# Design review: a minibinder for the chaperone Skp

The site on the bacterial chaperone Skp posed a problem of mixed chemistry. Its hydrophobic side chains were spread along helices among lysines and glutamines, so a binder had to cover greasy surface while accommodating charged and hydrogen-bonding neighbours.

Target sequence: MKKMVLTAAAAIFATWSVGAFADHVGVVDMKAIFTSSPKVKEIKAQLEKQFDPQKEHLQKMAQALQLDVQNYQKNKTVMNKKELSDAQEKITKQEDAFREGQSQFQQDIFKAQNDQLQQFMESVKSAVAIVAKKDQLDLVIPSNDVLYTKDTMDITKAVLENLK

Starting minibinder, 81 residues: SFQLSYAESLYNKFLKKINKSPKKAEKIIKKAANILKSKYLYDESEVERNPDYEKHAYSFALIAVFDSEIYDKLEKLLDED

This is the structural model for those sequences.
């Protein structure tokens, strides 16, 4: 009597739990999210616009430095002691300023990209939650390591439609 | 999970390549830096001055996450033998 009750309860629990999870799973292709989302294109354009002035300034500094180095190398054998000292001091100052500017540019761009990635991933999570609620999904997983999935389990298009 | 899975894929390809071929690691990272050169002011001399190849690979993956053209070029580089 007790043995039959435990067996029946275990069978009911195992069957119910497995079936429920298998039917309520969605799959998202994250590569497609990043390559096809209009939001990602907007983020790229925003980052480029944000950093274009700093990039242009650094490119002009690099061009000026290159010209001064070329002139120094071309003319150093006919320069007097003061001209050599002045040219070397100018080039050293230009190198230091460019190196500092490049370091600051790299720090600023990495921070901005990381902040945008965090914000975009929150938008993806929110879009997934909307689709999962509508489709009564319990779990959504990325497709990167999935060998097979049914087309009805793939919610990538629906998630893209909820990203604005 | 969902965090950085696209960027993590590229970053992990870099790490596998670096760890499989440590003697070629500098060359691989320099080629990647050259792909980023015009848009992101990343060049081969940065790799020479700072030979932390894993840090460079992380930076490349982070930059590429919002620039699919760069991402595709880096992925193609890493899928070569």
């Amino acid at each position: 009597m007790k043995k039959m009750v435990l067996t029946a309860a275990a069978a009911i629990f195992a069957t119910w739990s497995v079936g429920a999870f298998a039917d309520h799973v969605g799959v998202v292709d994250m590569k497609a999210i990043f390559t096809s989302s209009p939001k990602v294109k907007e983020i790229k354009a925003q980052l480029e616009k944000q950093f274009d002035p700093q990039k242009e300034h650094l490119q002009k500094m690099a061009q000026a430095l290159q010209l001064d180095v070329q002139n120094y190398q071309k003319n150093k054998t006919v320069m007097n002691k003061k001209e050599l000292s002045d040219a070397q001091e100018k080039i050293t100052k230009q190198e230091d300023a460019f190196r500092e500017g490049q370091s600051q540019f790299q720090q600023d761009i990495f921070k901005a990209q990381n902040d945008q990635l965090q914000q975009f991933m929150e938008s993806v999570k929110s879009a997934v939650a909307i689709v999962a609620k509508k489709d009564q999904l319990d779990l959504v997983i990325p497709s990167n390591d999935v060998l097979y999935t049914k087309d009805t389990m793939d919610i990538t298009k629906a998630v893209l439609e909820n990203l604005k | 999970s969902f965090q950085l899975s696209y960027a993590e894929s590229l970053y992990n390809k870099f790490l596998k390549k670096i760890n499989k071929s440590p003697k070629k690691a500098e060359k691989i990272i320099k080629k990647a830096a050259n792909i980023l050169k015009s848009k992101y002011l990343y060049d081969e001399s940065e790799v020479e001055r700072n030979p932390d190849y894993e840090k460079h690979a992380y930076s490349f993956a982070l930059i590429a996450v919002f620039d699919s053209e760069i991402y595709d070029k880096l992925e193609k580089l890493l899928d070569e033998d």

All structures and changes in binding described here came from computation, not measurement.

In the starting model, the binder's N-terminal region lay by the target's Met30 and Phe34, its central loop reached Lys55 and Gln102, and its fourth helix and following loop faced Phe110, Leu117 and Ile43. Each mutant carried edits to the incumbent, the best binder so far, and was compared with it.

## The N-terminal loop and fourth helix

Leu4Glu replaced a loop leucine that had no stable contact with Skp. The modelled interaction became much stronger, and this mutant became the incumbent. Glu4 lay against the target's Phe34 and Met121, while binder Glu46 gained a hydrogen bond to target Gln106. Glutamate's methylenes may have covered hydrophobic surface while its charged tip stayed in water.

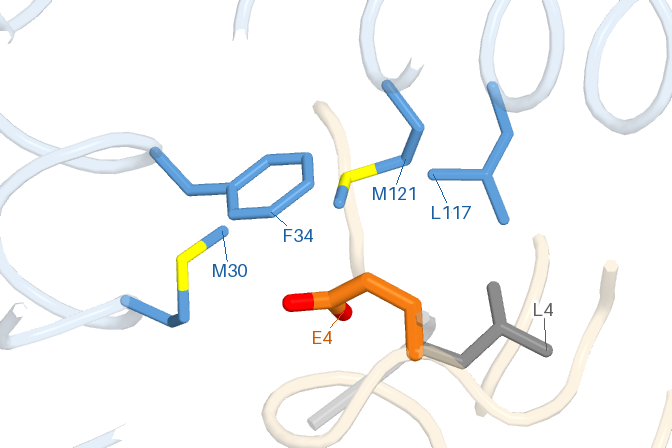
Leu4Glu near Met30, Phe34, Leu117 and Met121, with the old side chain gray, the new one orange and these target residues blue. The close-ups each come from a single predicted structure, whose polar contacts are dashed; the description keeps to bonds found in a majority of the models.

Tyr58Val+Ser59Val altered neighbours in the fourth helix, where the tyrosine rested on target Phe110 and the serine grazed it. This mutant was expected to be a far weaker binder, and it could not be placed reliably on Skp. Lost aromatic contact or the poor fit of β-branched valines in a helix could have been responsible.

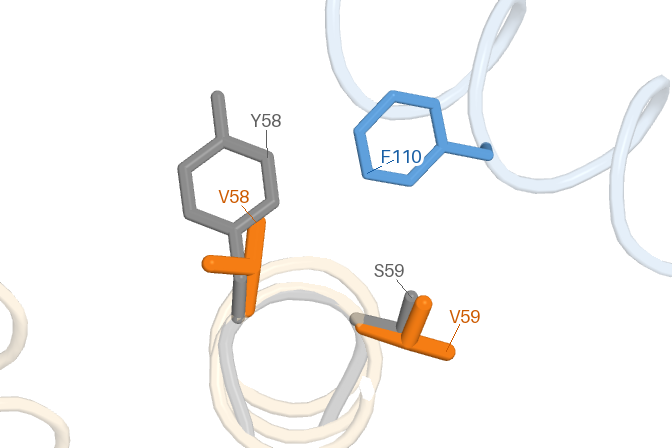
Tyr58Val+Ser59Val overlaid on the incumbent's pose, beside target Phe110.

## The glutamine face and the patch around target Leu117

Glu46Tyr exchanged the third-helix glutamate that hydrogen-bonded to target Gln106. Predicted binding strengthened, and the edit was carried forward. Tyr46 lay across the target's Gln102, Ser103 and Gln106. New hydrogen bonds joined binder Tyr40 to Gln106, through backbone, and binder Arg49 to Gln102. A flat ring probably suited this surface because glutamine amides offer faces to pack against.

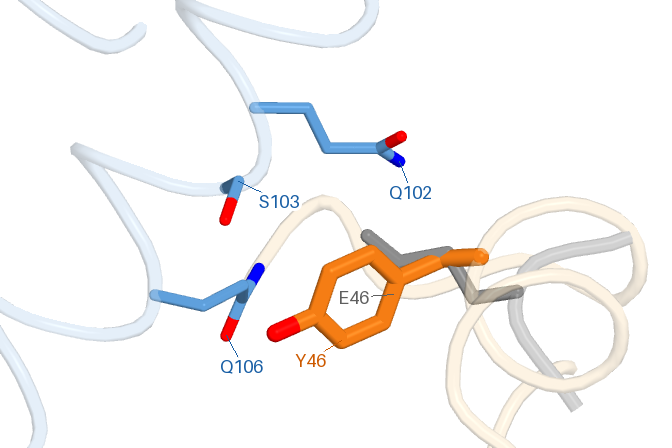
Glu46Tyr with the target's Gln102, Ser103 and Gln106.

Phe66Val shrank a loop residue that touched the target's Ile43, Gln113, Gln116 and Leu117. The modelled interaction weakened sharply. The binder adopted a different pose, with Val66 against target Leu47, Phe51, Phe105 and Ile109 and a backbone hydrogen bond to Lys55. Valine was probably too short to fill the ring's place and hold the original arrangement.

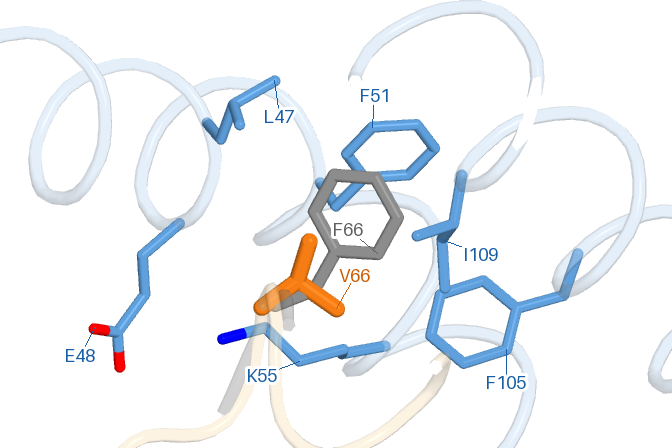
Phe66Val near target Leu47, Phe51, Phe105 and Ile109, with the incumbent overlaid on the new pose.

Val65Trp enlarged the adjacent residue, which sat against target Phe34. The result was a much weaker predicted binder. Tryptophan kept that contact and also reached target Leu117 and Phe120, so the contacts did not explain the loss, though its bulk may have been hard to accommodate.

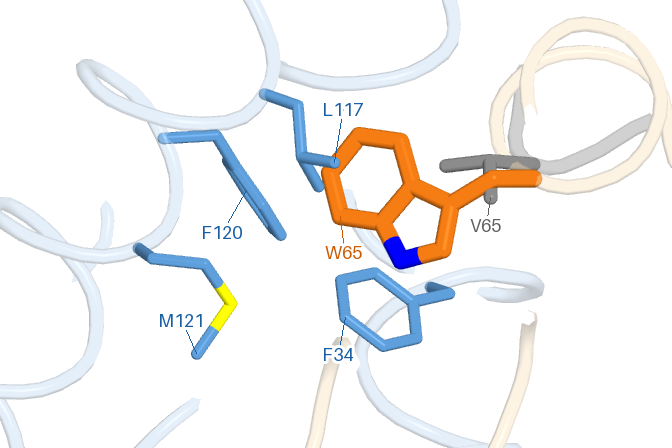
Val65Trp among the target's Phe34, Leu117, Phe120 and Met121.

Tyr46Thr put a small hydroxyl side chain where the ring covered target Gln102, Ser103 and Gln106. Computed binding fell steeply. Threonine only brushed the glutamines, the pose shifted, and binder Tyr40 and Asp43 lost hydrogen bonds. New contacts from binder Phe2 and Ile63 apparently could not replace the ring's broad coverage.

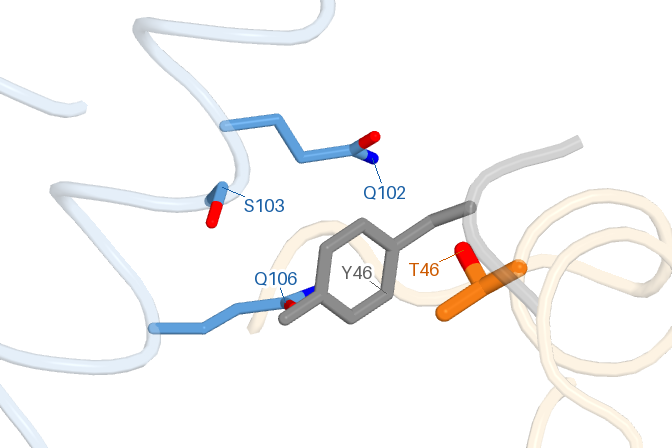
Tyr46Thr beside target Gln102, Ser103 and Gln106.

Leu62Gly+Phe66Leu changed both the leucine lying against target Phe110, Gln113, Asn114 and Leu117 and the phenylalanine spanning Ile43, Gln113, Gln116 and Leu117. The modelled interaction got weaker. In a shifted pose, Gly62 scarcely reached Leu117 and Leu66 kept all its partners but Gln116, while binder Phe2 and Gln3 gained contacts. Reduced hydrophobic bulk or glycine's flexibility may have mattered, but the edits were not separated.

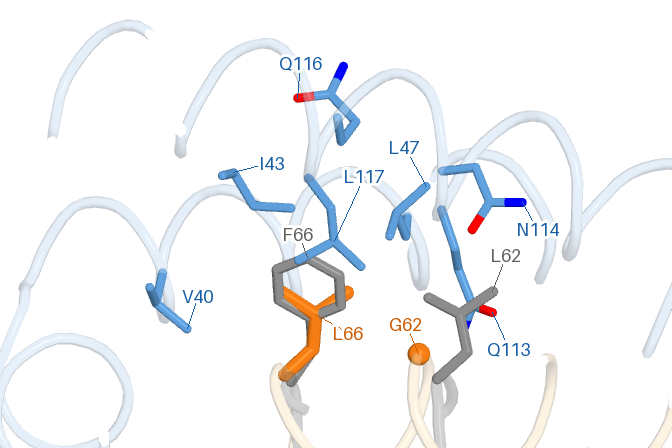
Leu62Gly+Phe66Leu with target residues including Ile43, Gln113, Asn114 and Leu117.

Tyr46Ser again replaced the ring over target Gln102, Ser103 and Gln106. This mutant was expected to bind far more weakly. Serine hydrogen-bonded to both glutamines, yet the binder moved and its Tyr40 lost the backbone bond to Gln106. Together with the glutamate and threonine results, this suggested that ring coverage mattered more here than polar bonding.

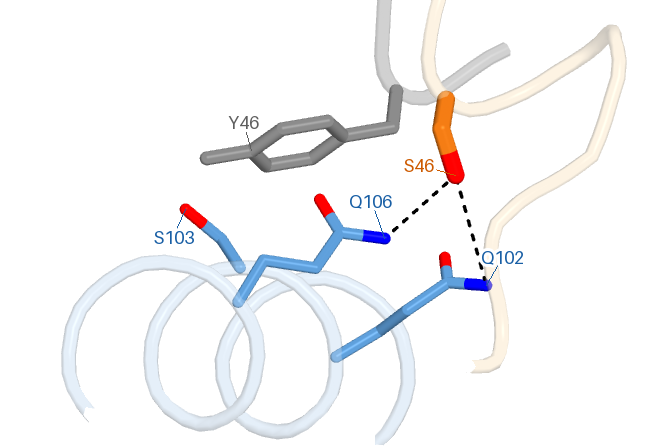
Tyr46Ser facing the target's Gln102, Ser103 and Gln106.

## Contacts with target Phe110 and Arg99

Ser59Val, now alone, changed a serine that in the incumbent rested against target Phe110. A large drop in predicted binding followed. Val59 found no lasting partner, the pose shifted, and binder Leu62 lost target Gln113 and Leu117. Binder Lys39 also lost its bond to target Lys55. The position seemed to need a small residue, and this edit could have accounted for much of the earlier double mutant's loss.

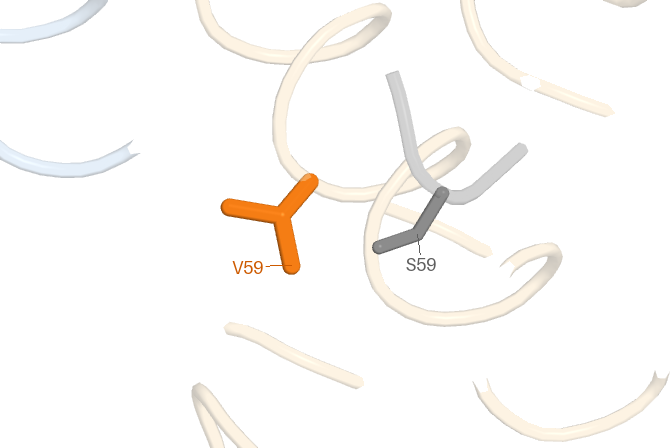
Ser59Val, with the incumbent overlaid on the new pose and no target residue near enough to draw.

Arg49Thr removed an arginine that hydrogen-bonded to target Gln102 and lay against the similarly charged Arg99. The modelled interaction was essentially unchanged, and the incumbent stayed. Thr49 made no persistent contact, but binder Ser45 gained a hydrogen bond to Arg99. That bond and relief from repulsion may have offset the lost contacts.

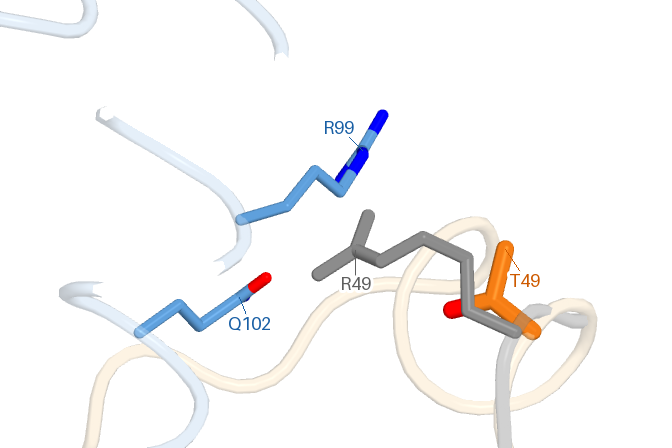
Arg49Thr near target Arg99 and Gln102.

## The central loop and its flanks

Leu41Val+Ile63Val shortened two side chains. Leu41 nestled among target Lys55, Leu58, Gln59 and Phe105, with backbone hydrogen bonds to Gln102 and Gln106, whereas Ile63 only skimmed target Gln113. Predicted binding was much weaker, and no dependable pose emerged. Leucine's more extensive contacts made its loss the likelier cause, though the pair could not establish that.

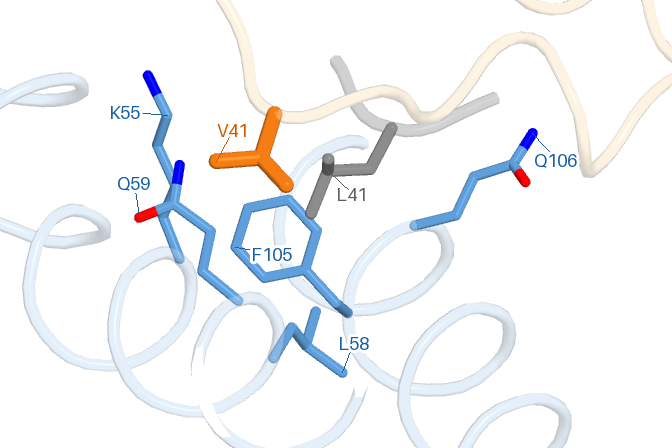
The Leu41Val edit with target Lys55, Leu58, Gln59, Phe105 and Gln106.

Tyr42Gln+Phe66His replaced the loop tyrosine lying on target Gln106 and the phenylalanine by target Ile43 and Leu117. The modelled interaction became far weaker, leaving the binder's placement uncertain. Both edits reduced hydrophobic surface, a plausible cause that could not be assigned to either alone.

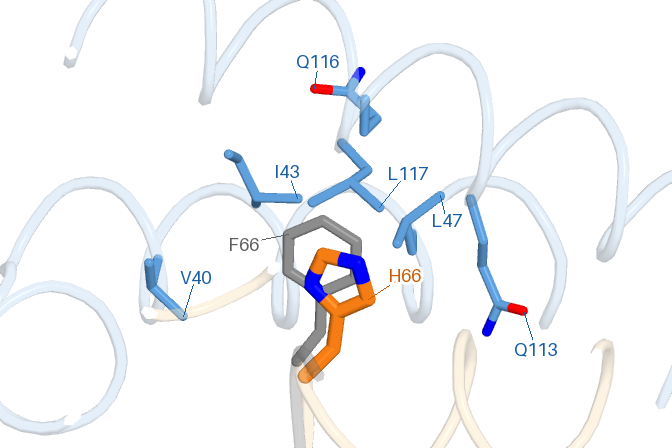
The Phe66His edit overlaid on the incumbent's pose, near target Ile43, Leu47, Gln116 and Leu117.

Lys39Arg altered a second-helix lysine that sat near the positive charge of target Lys44 and made a backbone hydrogen bond to Lys55. Expected binding stayed about level, and the edit was not kept. Arginine preserved both features, as might be expected from its similar charge, although binder Phe66 lost contact with target Gln113.

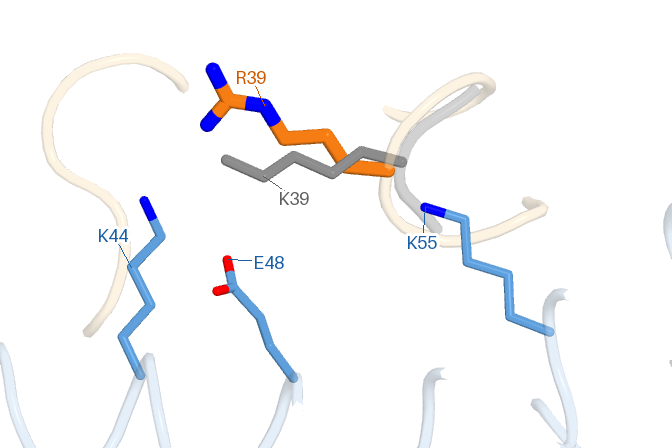
Lys39Arg beside the target's Lys44, Glu48 and Lys55.

Ser38Trp+Lys39Gln changed that lysine and the preceding serine, both linked to target Lys55 by backbone hydrogen bonds. The mutant was predicted to be a much weaker binder. Trp38 reached target Phe105 and Ile109 in a shifted pose, Gln39 had no stable partner, and binder Tyr40 and Leu41 lost their bonds to target Gln106. Accommodating the indole may have displaced the loop, but a contribution from glutamine could not be excluded.

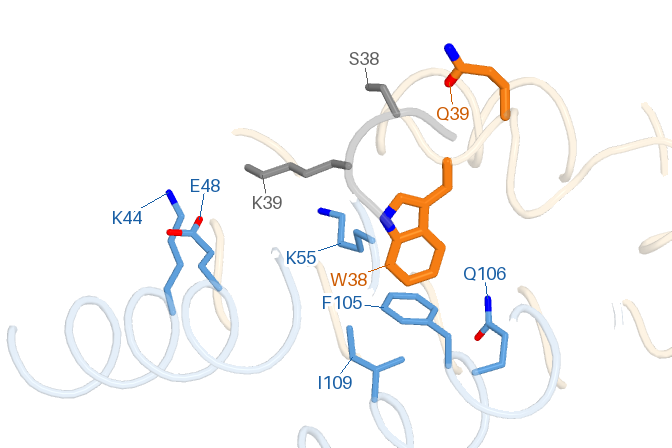
Ser38Trp+Lys39Gln with target residues including Lys44, Lys55, Phe105 and Ile109.

Leu41Ser put a small polar residue where leucine met target Lys55, Leu58, Gln59 and Phe105. Computed binding weakened greatly, and the model settled on no trustworthy pose. This single edit supported the idea that a hydrophobic side chain here anchored the loop.

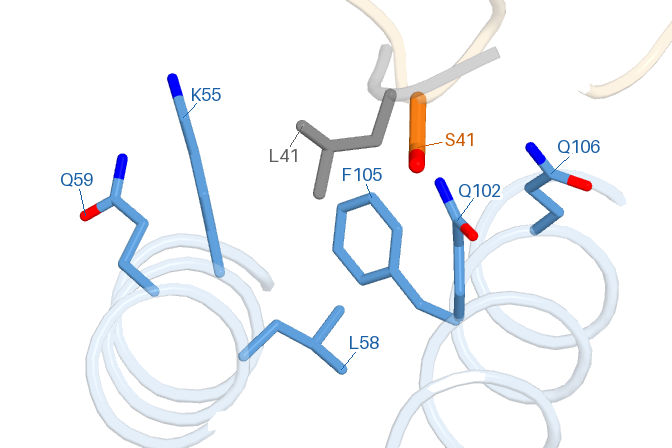
Leu41Ser near target residues including Lys55, Leu58, Gln59 and Phe105.

Ser38Asp+Ile63Met changed the serine bonded through backbone to target Lys55 and the isoleucine at the edge of target Gln113. The modelled interaction got stronger, and both edits entered the incumbent. Asp38 kept the backbone bond, and Met63 lightly brushed target Gln106, Ile109 and Gln113. Binder Glu4 gained contact with target Met30 and Phe34, while binder Phe66 traded Gln113 for Leu47. A negative charge near Skp's lysines or methionine's flexibility could have helped, but neither was tested alone.

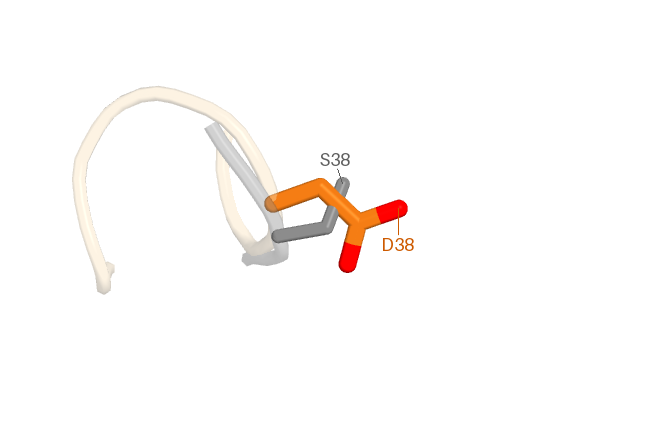
The Ser38Asp edit, with no target residue close enough to be shown.

Leu41Trp enlarged the leucine seated among target Lys55, Leu58, Gln59 and Phe105. Predicted binding hardly moved, so leucine was retained. Tryptophan kept those partners and added target Ala62, Phe98 and a backbone bond to Gln106, but binder Asp38 lost its bond to Lys55. The site appeared to have room for a larger hydrophobe, with gains and losses perhaps cancelling.

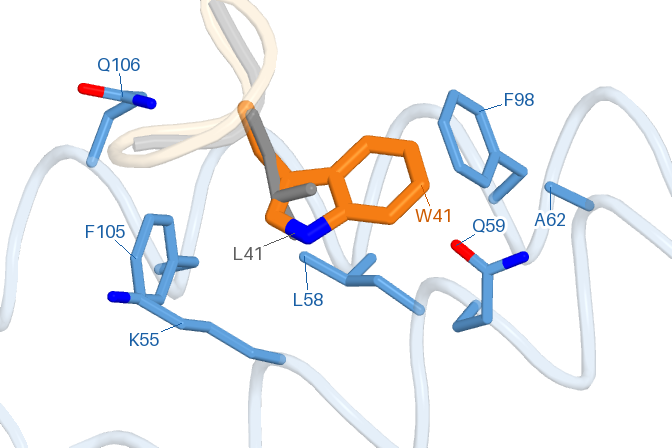
Leu41Trp among target residues including Leu58, Ala62, Phe98 and Phe105.

## The patch around target Met121

Glu4Ser trimmed the glutamate lying against target Met30, Phe34 and Met121. The mutant was expected to bind about equally well, and the incumbent stood. Ser4 made only glancing contact with target Leu117 and Met121, while binder Gln3 picked up Met121 and binder Phe66 regained target Gln113. The earlier gain at this position may therefore have owed more to replacing leucine with a polar residue than to glutamate's particular contacts.

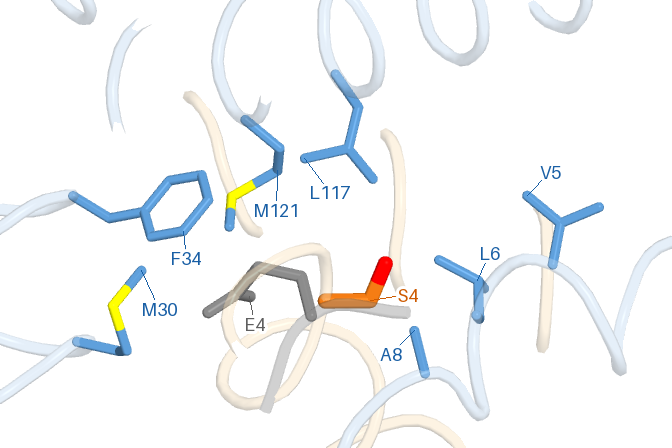
Glu4Ser with target residues including Met30, Phe34, Leu117 and Met121.

## The whole interface

The best design was Leu4Glu+Ser38Asp+Glu46Tyr+Ile63Met. It was expected to be a far stronger binder than the start, and its interface was modelled with confidence.

Final sequence: SFQESYAESLYNKFLKKINKSPKKAEKIIKKAANILKDKYLYDESYVERNPDYEKHAYSFALMAVFDSEIYDKLEKLLDED

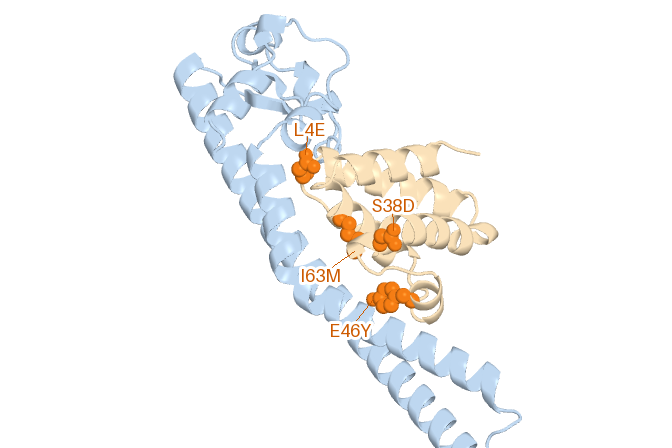
The final complex, with Skp pale blue, the binder pale orange and side chains that differ from the start as orange spheres.

The predictions favored a binder anchored at separate points along Skp's helices. Binder position 41 needed a sizeable hydrophobe, leucine or tryptophan, against target Leu58 and Phe105. Position 46 did best with tyrosine across target Gln102, Ser103 and Gln106. Position 66 did best with phenylalanine by target Ile43 and Leu117, although only valine was tried there alone. Binder Tyr58 and Leu62 covered target Phe110, and Tyr42 met target Gln106, but the evidence for keeping them came from paired edits.

Around these anchors, the models preferred a polar residue at binder position 4 and the combination of Asp38 with Met63, and they tolerated arginine at 39 and threonine at 49. They disfavored small side chains at the anchors, valine at 59, tryptophan at 65 and the Trp38 and Gln39 pair. Every mutant that shifted the pose was predicted to bind more weakly, even when it gained contacts, so the favored designs kept the anchors and the central loop seated together.